# Reading a nanobody interface: which swaps help against a small helical target?

Target, a DUF465 domain-containing protein from Sphingomonadales: MKARIYKLNEYLQRVEERLSLEQQRKRPDGFALLHLRMLRLRIRNALTRAMARLSTPAVAAPQMQAG

Starting nanobody: QVQLVESGGGLVQAGGSLRLSCAASGFTFSIFSMAWYRQAPGKEREWVAAIIISTGITRYADSVKGRFTISRDNAKNTVYLQMNSLKPEDTAVYYCNVRTFDEDYGPGQYWGQGTQVTVSA

Predicted structure:
């Protein structure tokens, strides 16, 4: 299985948790929210690329050959 | 090797200007943001200004808006802090902060050694 996809999902979960916590603060750090939102976008884009590489078609039925 | 090289600090009279630089080199992980923080004696370190490298989006603490400007070099890994209309309250050690992201190792954070800014009345 792809360790990179697992790690990226873990980082995404941590960012989502941090966003929730910062949004609940009475005085959220203005840069912290922007930073976390932009980092979330970066991680989502990395996930999209990693998922695309997993499904890159070379033959009609590649499923049994995927590692 | 990772290097953060800060420069531009010094002594200036109130109302004067200084320009700080932070040059980042040797990073193997993608730089996500660069920021300036400051710490006055006996106080907690506080955020001053930041730029998101990929977009150029900038943000400022309320205490410096309209007086300080963060910008970056076309070389991409150097940022500047132009500090105008300086006040004695701006006296602090100013630190460069770099945040990175890597798909295998995740987010990272790095600090410079700091540069002293002293604003005399």
């Amino acid at each position: 299985m792809k360790a990179r996809i697992y790690k990226l999902n873990e980082y995404l979960q941590r960012v989502e948790e941090r966003l929730s916590l910062e949004q609940q603060r009475k005085r959220p750090d203005g840069f912290a929210l922007l930073h976390l939102r932009m980092l979330r976008l970066r991680i989502r884009n990395a996930l999209t690329r990693a998922m695309a590489r997993l499904s890159t078609p070379a033959v009609a039925a590649p499923q049994m050959q995927a590692g | 090797q990772v290097q953060l090289v800060e420069s531009g600090g010094g002594l200036v009279q109130a109302g004067g200007s200084l320009r700080l630089s932070c040059a980042a080199s040797g990073f193997t992980f993608s730089i996500f943001s660069m920021a300036w923080y400051r710490q006055a004696p006996g106080k907690e370190r506080e955020w001053v200004a930041a730029i998101i490298i990929s977009t150029g989006i900038t943000r400022y603490a309320d205490s410096v808006k309209g007086r300080f400007t963060i910008s970056r070099d076309n070389a991409k890994n150097t940022v500047y802090l132009q500090m105008n209309s300086l006040k004695p309250e701006d006296t602090a050690v100013y630190y460069c902060n770099v945040r990175t992201f890597d798909e295998d190792y995740g987010p990272g954070q790095y600090w410079g050694q700091g540069t002293q800014v002293t604003v005399s009345a």

Residues are numbered sequentially along each chain. The structures and the rankings here are all computed predictions; nothing has been measured in an experiment.

The site on the target is made of two helices and the turn between them. The first helix offers R4, K7, L8, Y11 and R18. The turn carries P28 and D29, and the second helix runs through G30, F31, A32, L34, H35, M38, L39, R42, I43 and A46. Two features stand out: a greasy strip centered on F31, L34, M38 and L39, and a scatter of positive charge from the arginines and K7.

In the starting design, the binder's CDR1 and CDR2 lie mostly on the greasy strip, with F32 reaching H35, M38, L39 and R42, and I52 touching F31 and M38. CDR3 spans both helices. Its F101 packs among Y11, L39, R42 and I43, its E103 pairs with R4 and R49, and the backbone of residues 104 to 106 hydrogen-bonds to Y11. Each round below swaps one or two binder residues in the best design so far, the parent.

## 1. S33E/R59K

S33 in CDR1 packs on the target's F31, and R59 in CDR2 packs on L34. What happens when S33 becomes glutamate and R59 becomes lysine?

The double swap underperforms the parent in silico, so the starting design stays. The new side chains do find partners: E33 keeps F31 and adds a hydrogen bond to H35, while K59 leaves L34 for a salt bridge with D29 and a contact with F31. Elsewhere, the binder's W47 loses F31 and E103 loses its salt bridge with R4. Losing that charge pair may cost more than the new contacts return, though the two swaps cannot be judged separately.

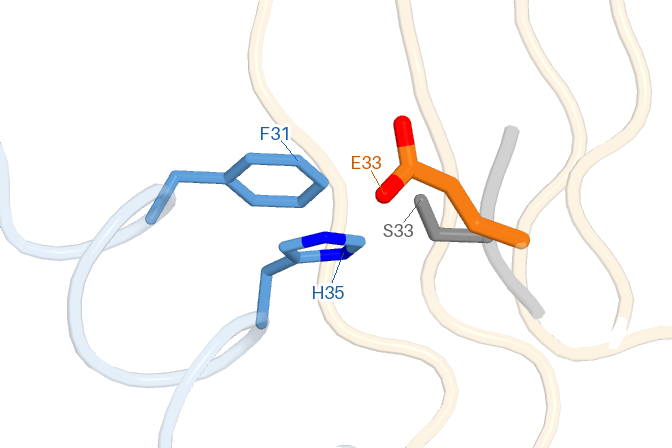
Close-up of S33E, with the old side chain in gray, the new one in orange and the target's F31 and H35 in blue. In every panel, a dashed line is a polar contact in that particular model; some don't hold up in repeat predictions, and the text doesn't count them.

## 2. R99W

In CDR3, R99 packs on the target's H35 and hydrogen-bonds to it. Would a tryptophan do better here?

In silico, this swap underperforms, and the parent is unchanged. W99 still packs on H35 and reaches L39 as well, but its hydrogen bond to H35 is gone. The binder's S33 picks up a hydrogen bond to H35, and P107 gains L39, while E103 again loses its salt bridge with R4. A plausible reading is that the extra greasy contact does not pay for the polar ones given up.

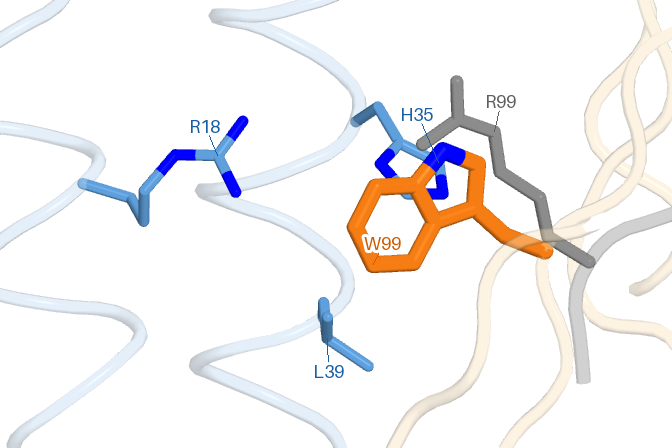
Close-up of R99W, with the target's R18, H35 and L39.

## 3. Y105S/G106R

Y105 and G106 sit side by side in CDR3, and each uses its backbone to hydrogen-bond to the target's Y11. Can serine and arginine take their places?

This pair underperforms by a wide margin in silico, and the parent stays. The model no longer settles on a reliable way for the binder to dock, so there are no new contacts to compare. Arginine is far bulkier than glycine, which may disturb the loop where it meets Y11. That is only a suspicion, since Y105S arrives in the same round.

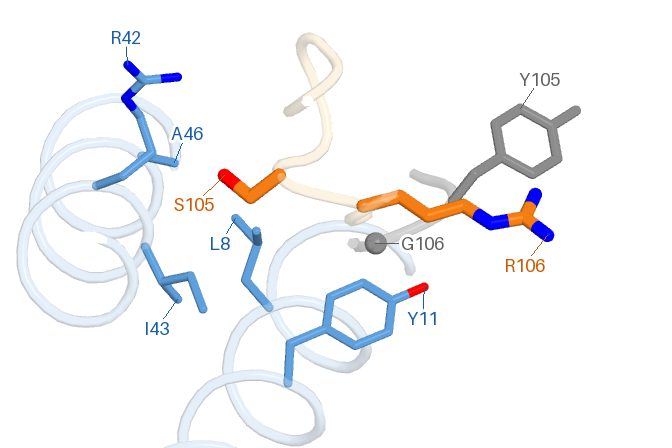
Close-up of Y105S and G106R laid onto the earlier design's pose, with the target's L8, Y11, R42, I43 and A46.

## 4. R99G/G106Y

Here two CDR3 positions change together: R99, which packs on and hydrogen-bonds to the target's H35, becomes glycine, and G106, whose backbone bonds to Y11, becomes tyrosine. How does the pair fare?

It falls far behind the parent in silico, and nothing is carried forward. Once more the predicted docking is too uncertain to read contacts from. Glycine at 99 has no side chain to hold H35, and tyrosine at 106 adds bulk where there was none; either could be to blame. G106 has now been replaced by a large residue twice, each time with a partner swap and each time with a poor result.

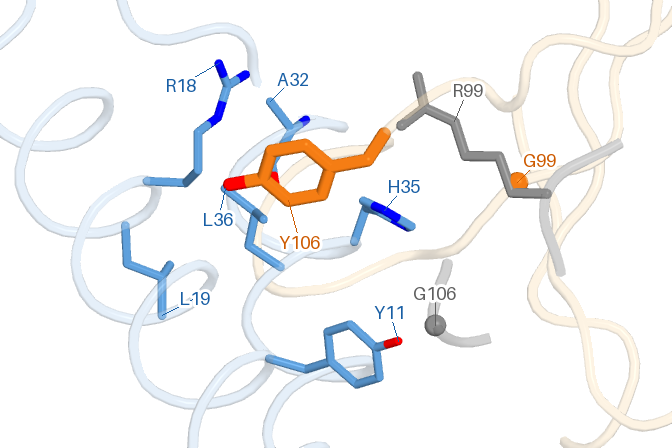
Close-up of G106Y and R99G laid onto the earlier design's pose, with the target's Y11, R18, L19, A32, H35 and L36.

## 5. D104Y

D104 in CDR3 makes a salt bridge with the target's R4, and its backbone hydrogen-bonds to Y11. What if the acid becomes a tyrosine?

The swap performs about level with the parent in silico, so the parent is kept. Y104 gives up the charge pair but packs on R4 instead, and the backbone bond to Y11 remains. An aromatic ring can rest well against an arginine, which may be why the loss of charge costs so little.

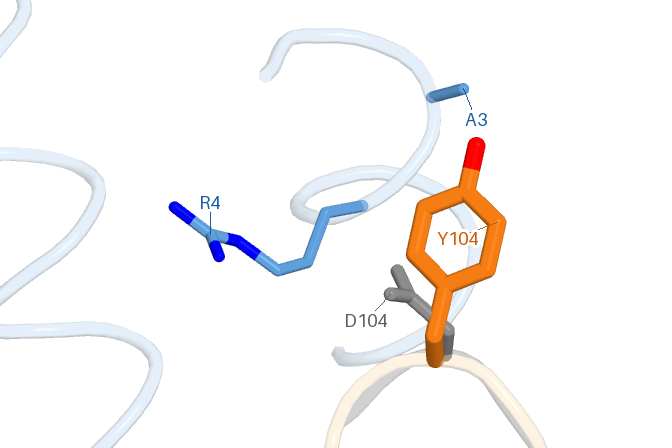
Close-up of D104Y, with the target's A3 and R4.

## 6. P107D

P107, near the end of CDR3, packs on the target's Y11. What does an aspartate do in its place?

It outperforms the parent in silico and becomes the new parent. D107 leaves Y11 and forms a salt bridge with R18. Around it, the binder's S33 gains a hydrogen bond to H35, Y37 gains F31, and I52 shifts from F31 to L34, while E103 gives up A46 and its salt bridge with R49. The simplest inference is that a negative charge suits a spot beside a target arginine better than a neutral proline does.

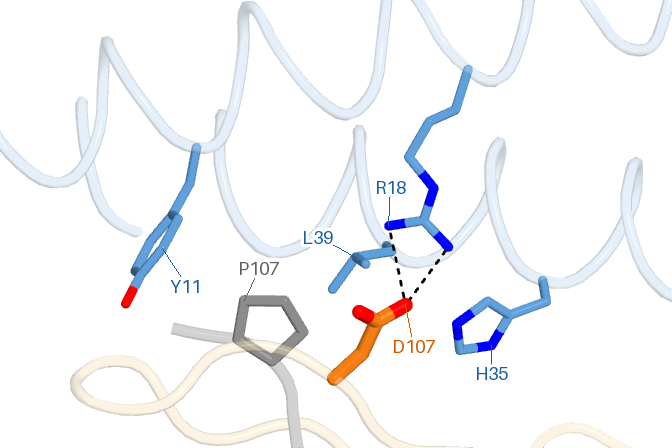
Close-up of P107D, with the target's Y11, R18, H35 and L39.

## 7. D102S/D104G

In the new parent, CDR3's D102 only grazes the target's Y11, while D104 now makes a salt bridge with K7. Should both acids give way, to serine and glycine?

Together they outperform the parent in silico, and both are carried forward. The contacts do not explain why: S102 grazes Y11 just as D102 did, and G104 loses the bridge to K7, keeping only a light touch on Y11. Glycine's flexibility may let the loop settle more comfortably, but that is a guess, and the gain cannot be assigned to either swap.

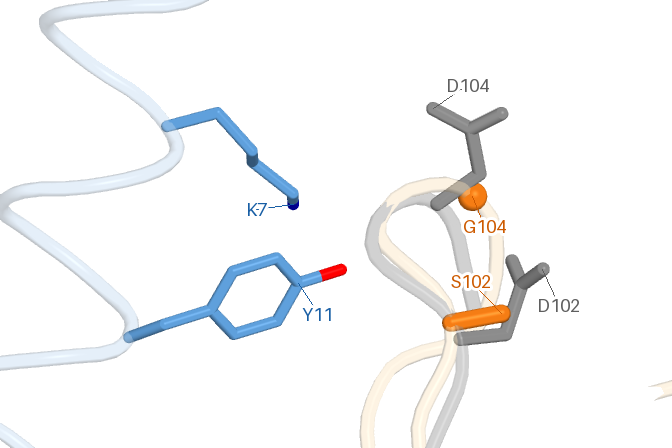
Close-up of D104G and D102S, with the target's K7 and Y11.

## 8. A35G/R99W

A35, at the end of CDR1, packs on the target's F31. R99 now packs on F31 and H35 but lies close to R18, another positive charge. What if A35 becomes glycine while R99 becomes tryptophan?

The pair outperforms the parent in silico, and the design carrying both is the new parent. W99 keeps F31 and H35, while G35 barely meets F31. The binder's W47 gains D29, F101 trades Y11 for R42, D107 adds a hydrogen bond to H35, and S33 loses F31. Removing the like charge beside R18 probably helps. R99W did poorly alone in round 2, but there R99 had a hydrogen bond to H35 to lose, and A35 was still in place.

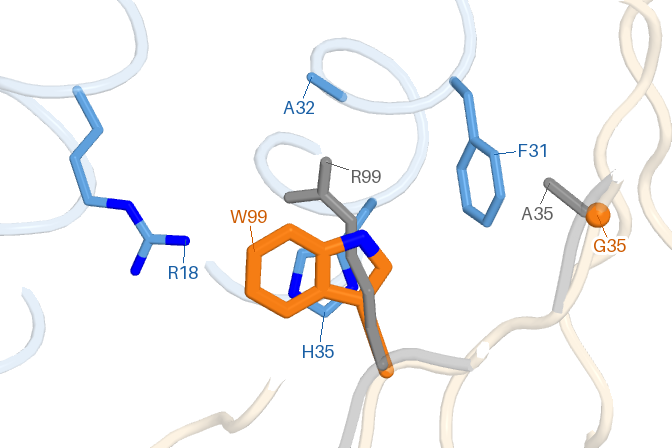
Close-up of R99W and A35G, with the target's R18, F31, A32 and H35.

## 9. S33T/M34S

CDR1's S33 hydrogen-bonds to the target's H35, and its neighbor M34 lightly touches F31. What do threonine and serine change?

Very little: the variant is on par with the parent in silico, which therefore stays. T33 keeps the bond to H35 and adds packing on F31 and H35, while S34 touches F31 as faintly as M34 did. The extra packing from threonine's methyl group brings no predicted advantage here.

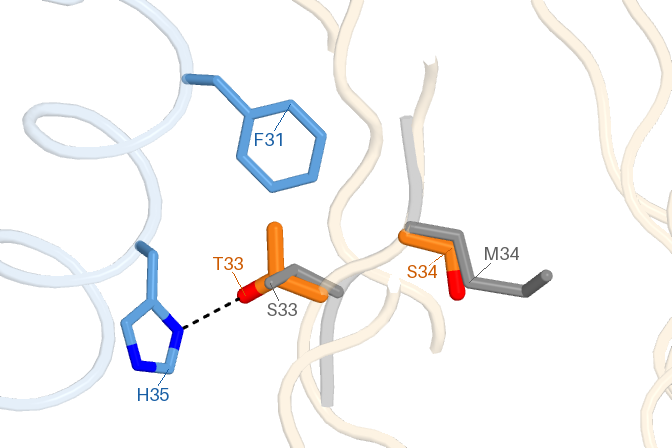
Close-up of S33T and M34S, with the target's F31 and H35.

## 10. S33T

Now the threonine comes without its neighbor's swap. Does S33T stand on its own?

It underperforms the parent in silico, and serine remains at 33. T33 makes the same contacts as in the previous round: the hydrogen bond to H35 and the packing on F31 and H35. The difference lies farther away, where the binder's F101 loses R42 and W99 gains R18. The lost F101 contact may matter, but the contacts at position 33 itself do not explain the result.

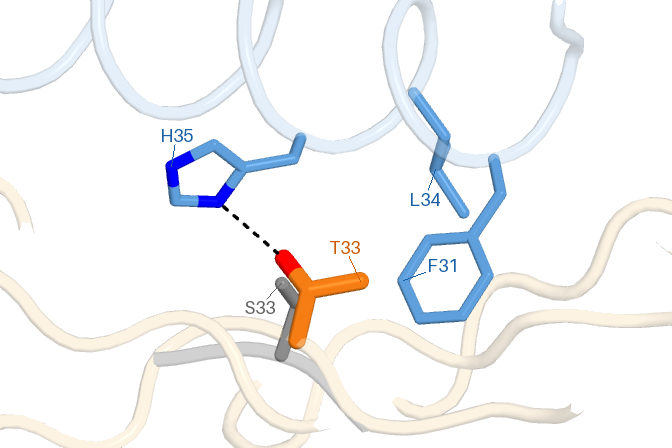
Close-up of S33T, with the target's F31, L34 and H35.

## 11. D107Y

D107 now has three ties to the target: a salt bridge with R18, a hydrogen bond to H35 and packing on L39. Can a tyrosine replace it?

In silico, the tyrosine variant underperforms, leaving the parent in place. Y107 still packs on L39 and adds R14, but the salt bridge and the hydrogen bond both go. Meanwhile, F101 swaps R42 for Y11. The likely reason is charge: a neutral ring cannot pair with R18 as an acid does.

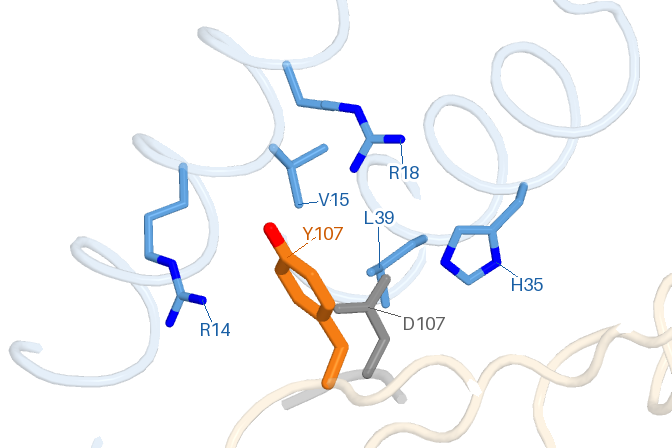
Close-up of D107Y, with the target's R14, V15, R18, H35 and L39.

## 12. I57S

I57 in CDR2 packs on the target's M38. What does a serine do there?

The swap underperforms in silico, and I57 is retained. S57 makes no lasting contact with the target, and the binder's F101 also loses R42. A small polar side chain is a poor substitute for a greasy one beside a methionine.

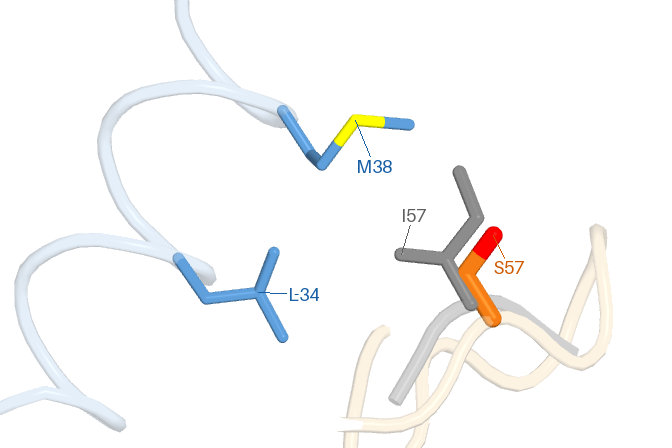
Close-up of I57S, with the target's L34 and M38.

## 13. G35L/R59L

G35 barely meets the target's F31, and R59 in CDR2 packs on L34. What if both become leucine?

The double swap underperforms badly in silico, and the parent stands. The model finds no dependable docking, so the cause cannot be read from contacts. Leucine is much larger than glycine and may crowd position 35, yet the loss of R59 could be just as important.

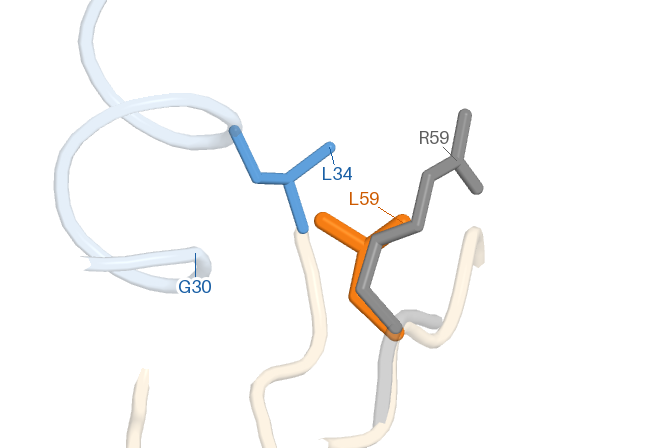
Close-up of R59L laid onto the earlier design's pose, with the target's G30 and L34.

## 14. N97T/D107E

N97, at the start of CDR3, packs on the target's F31, and D107 holds R18, H35 and L39. Do threonine and glutamate preserve that?

They do, and the variant ranks about equal to the parent in silico, which is kept. T97 still packs on F31. E107 retains the salt bridge with R18, the hydrogen bond to H35 and the packing on L39, while F101 gains Y11. Glutamate carries the same charge as aspartate, which fits the near-identical result.

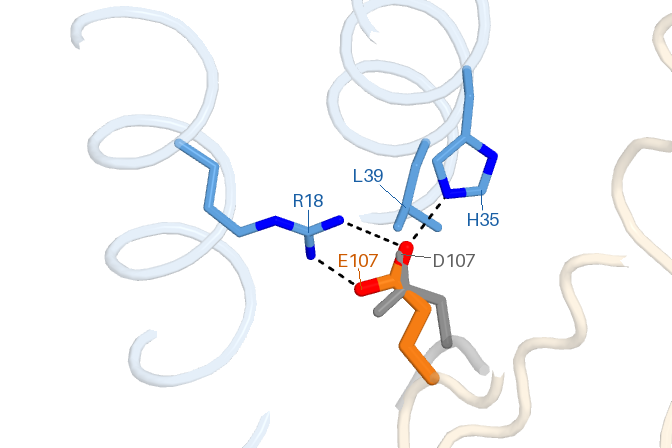
Close-up of D107E, with the target's R18, H35 and L39.

## 15. A50F/R59I

A50 in CDR2 packs on the target's F31, close to where R59 meets L34. Would phenylalanine and isoleucine make better use of this greasy patch?

The pair lands far below the parent in silico, and neither swap is kept. No trustworthy docking emerges. Phenylalanine is much bigger than alanine and may not fit against F31, but R59I shares the round, so the blame stays undivided.

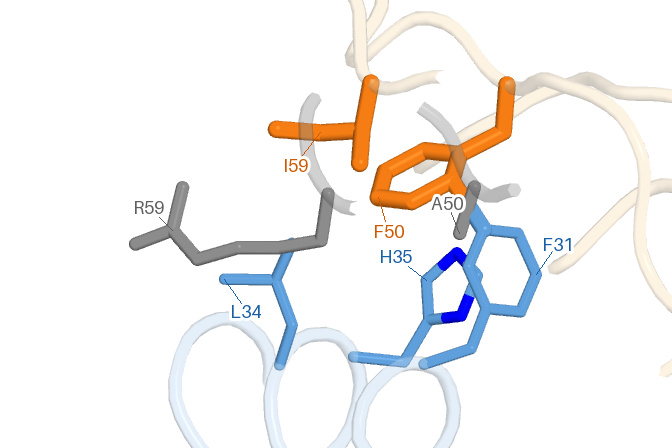
Close-up of A50F and R59I, with the target's F31, L34 and H35.

## 16. S33P/R59K

S33 hydrogen-bonds to the target's H35, and R59 packs on L34. How do proline and lysine compare?

They underperform heavily in silico, and the parent is unchanged. The predicted docking is again unreliable. Proline's side chain cannot hydrogen-bond to H35 as serine's can, which may contribute. R59K also appeared in round 1, where the docking stayed readable, but on a different parent, so that is only a hint that P33 is the larger problem.

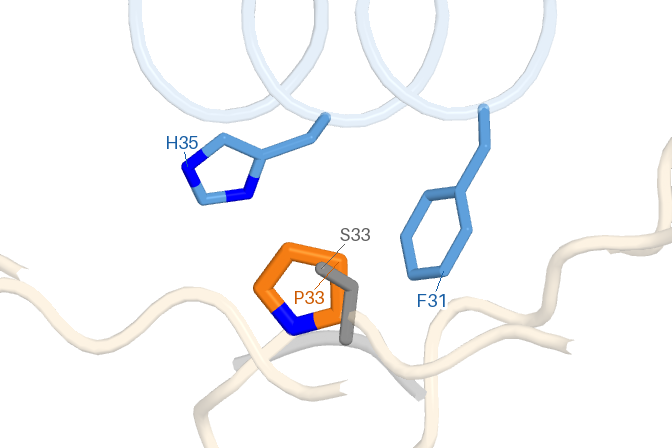
Close-up of S33P laid onto the earlier design's pose, with the target's F31 and H35.

## The best design, and what this target wants

The overall best is the design from round 8, which carries A35G, R99W, D102S, D104G and P107D and far outperforms the starting nanobody in silico: QVQLVESGGGLVQAGGSLRLSCAASGFTFSIFSMGWYRQAPGKEREWVAAIIISTGITRYADSVKGRFTISRDNAKNTVYLQMNSLKPEDTAVYYCNVWTFSEGYGDGQYWGQGTQVTVSA

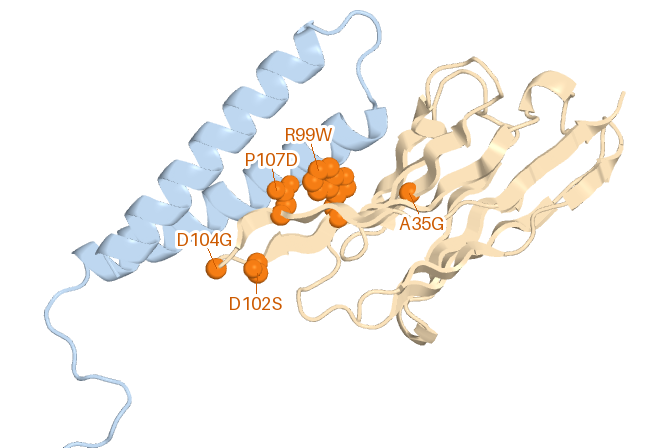
The whole final complex, with the target in pale blue, the binder in pale orange and the side chains that differ from the start shown as orange spheres.

The predictions favor an acid at position 107, where it can pair with the target's R18. Aspartate beats proline there, tyrosine loses ground, and glutamate holds level alongside N97T. E103, never swapped, keeps a similar charge pair with R4.

Against the strip formed by F31, L34, M38 and L39, they favor greasy or aromatic side chains. I57 is better than serine beside M38, and W99 suits F31 and H35 once A35G accompanies it, though not in the starting design. F32, I52 and F101 also cover this surface, but none was tested by a swap.

Position 33 favors a small serine that can hydrogen-bond to H35. Threonine is worse alone and merely level with M34S, and the glutamate and proline variants, each paired with a change at R59, both fall short. R59 itself is best left alone for now: every design that replaces it does worse, though always with a second swap involved.

What to avoid is mainly bulk in tight places. Large residues at 35, 50 and 106 all appear in designs that lose their predicted docking, although each had a partner swap that shares the doubt. A positive charge near R18 is also best avoided. At 104, charge seems dispensable: tyrosine matches aspartate, and glycine does well together with S102.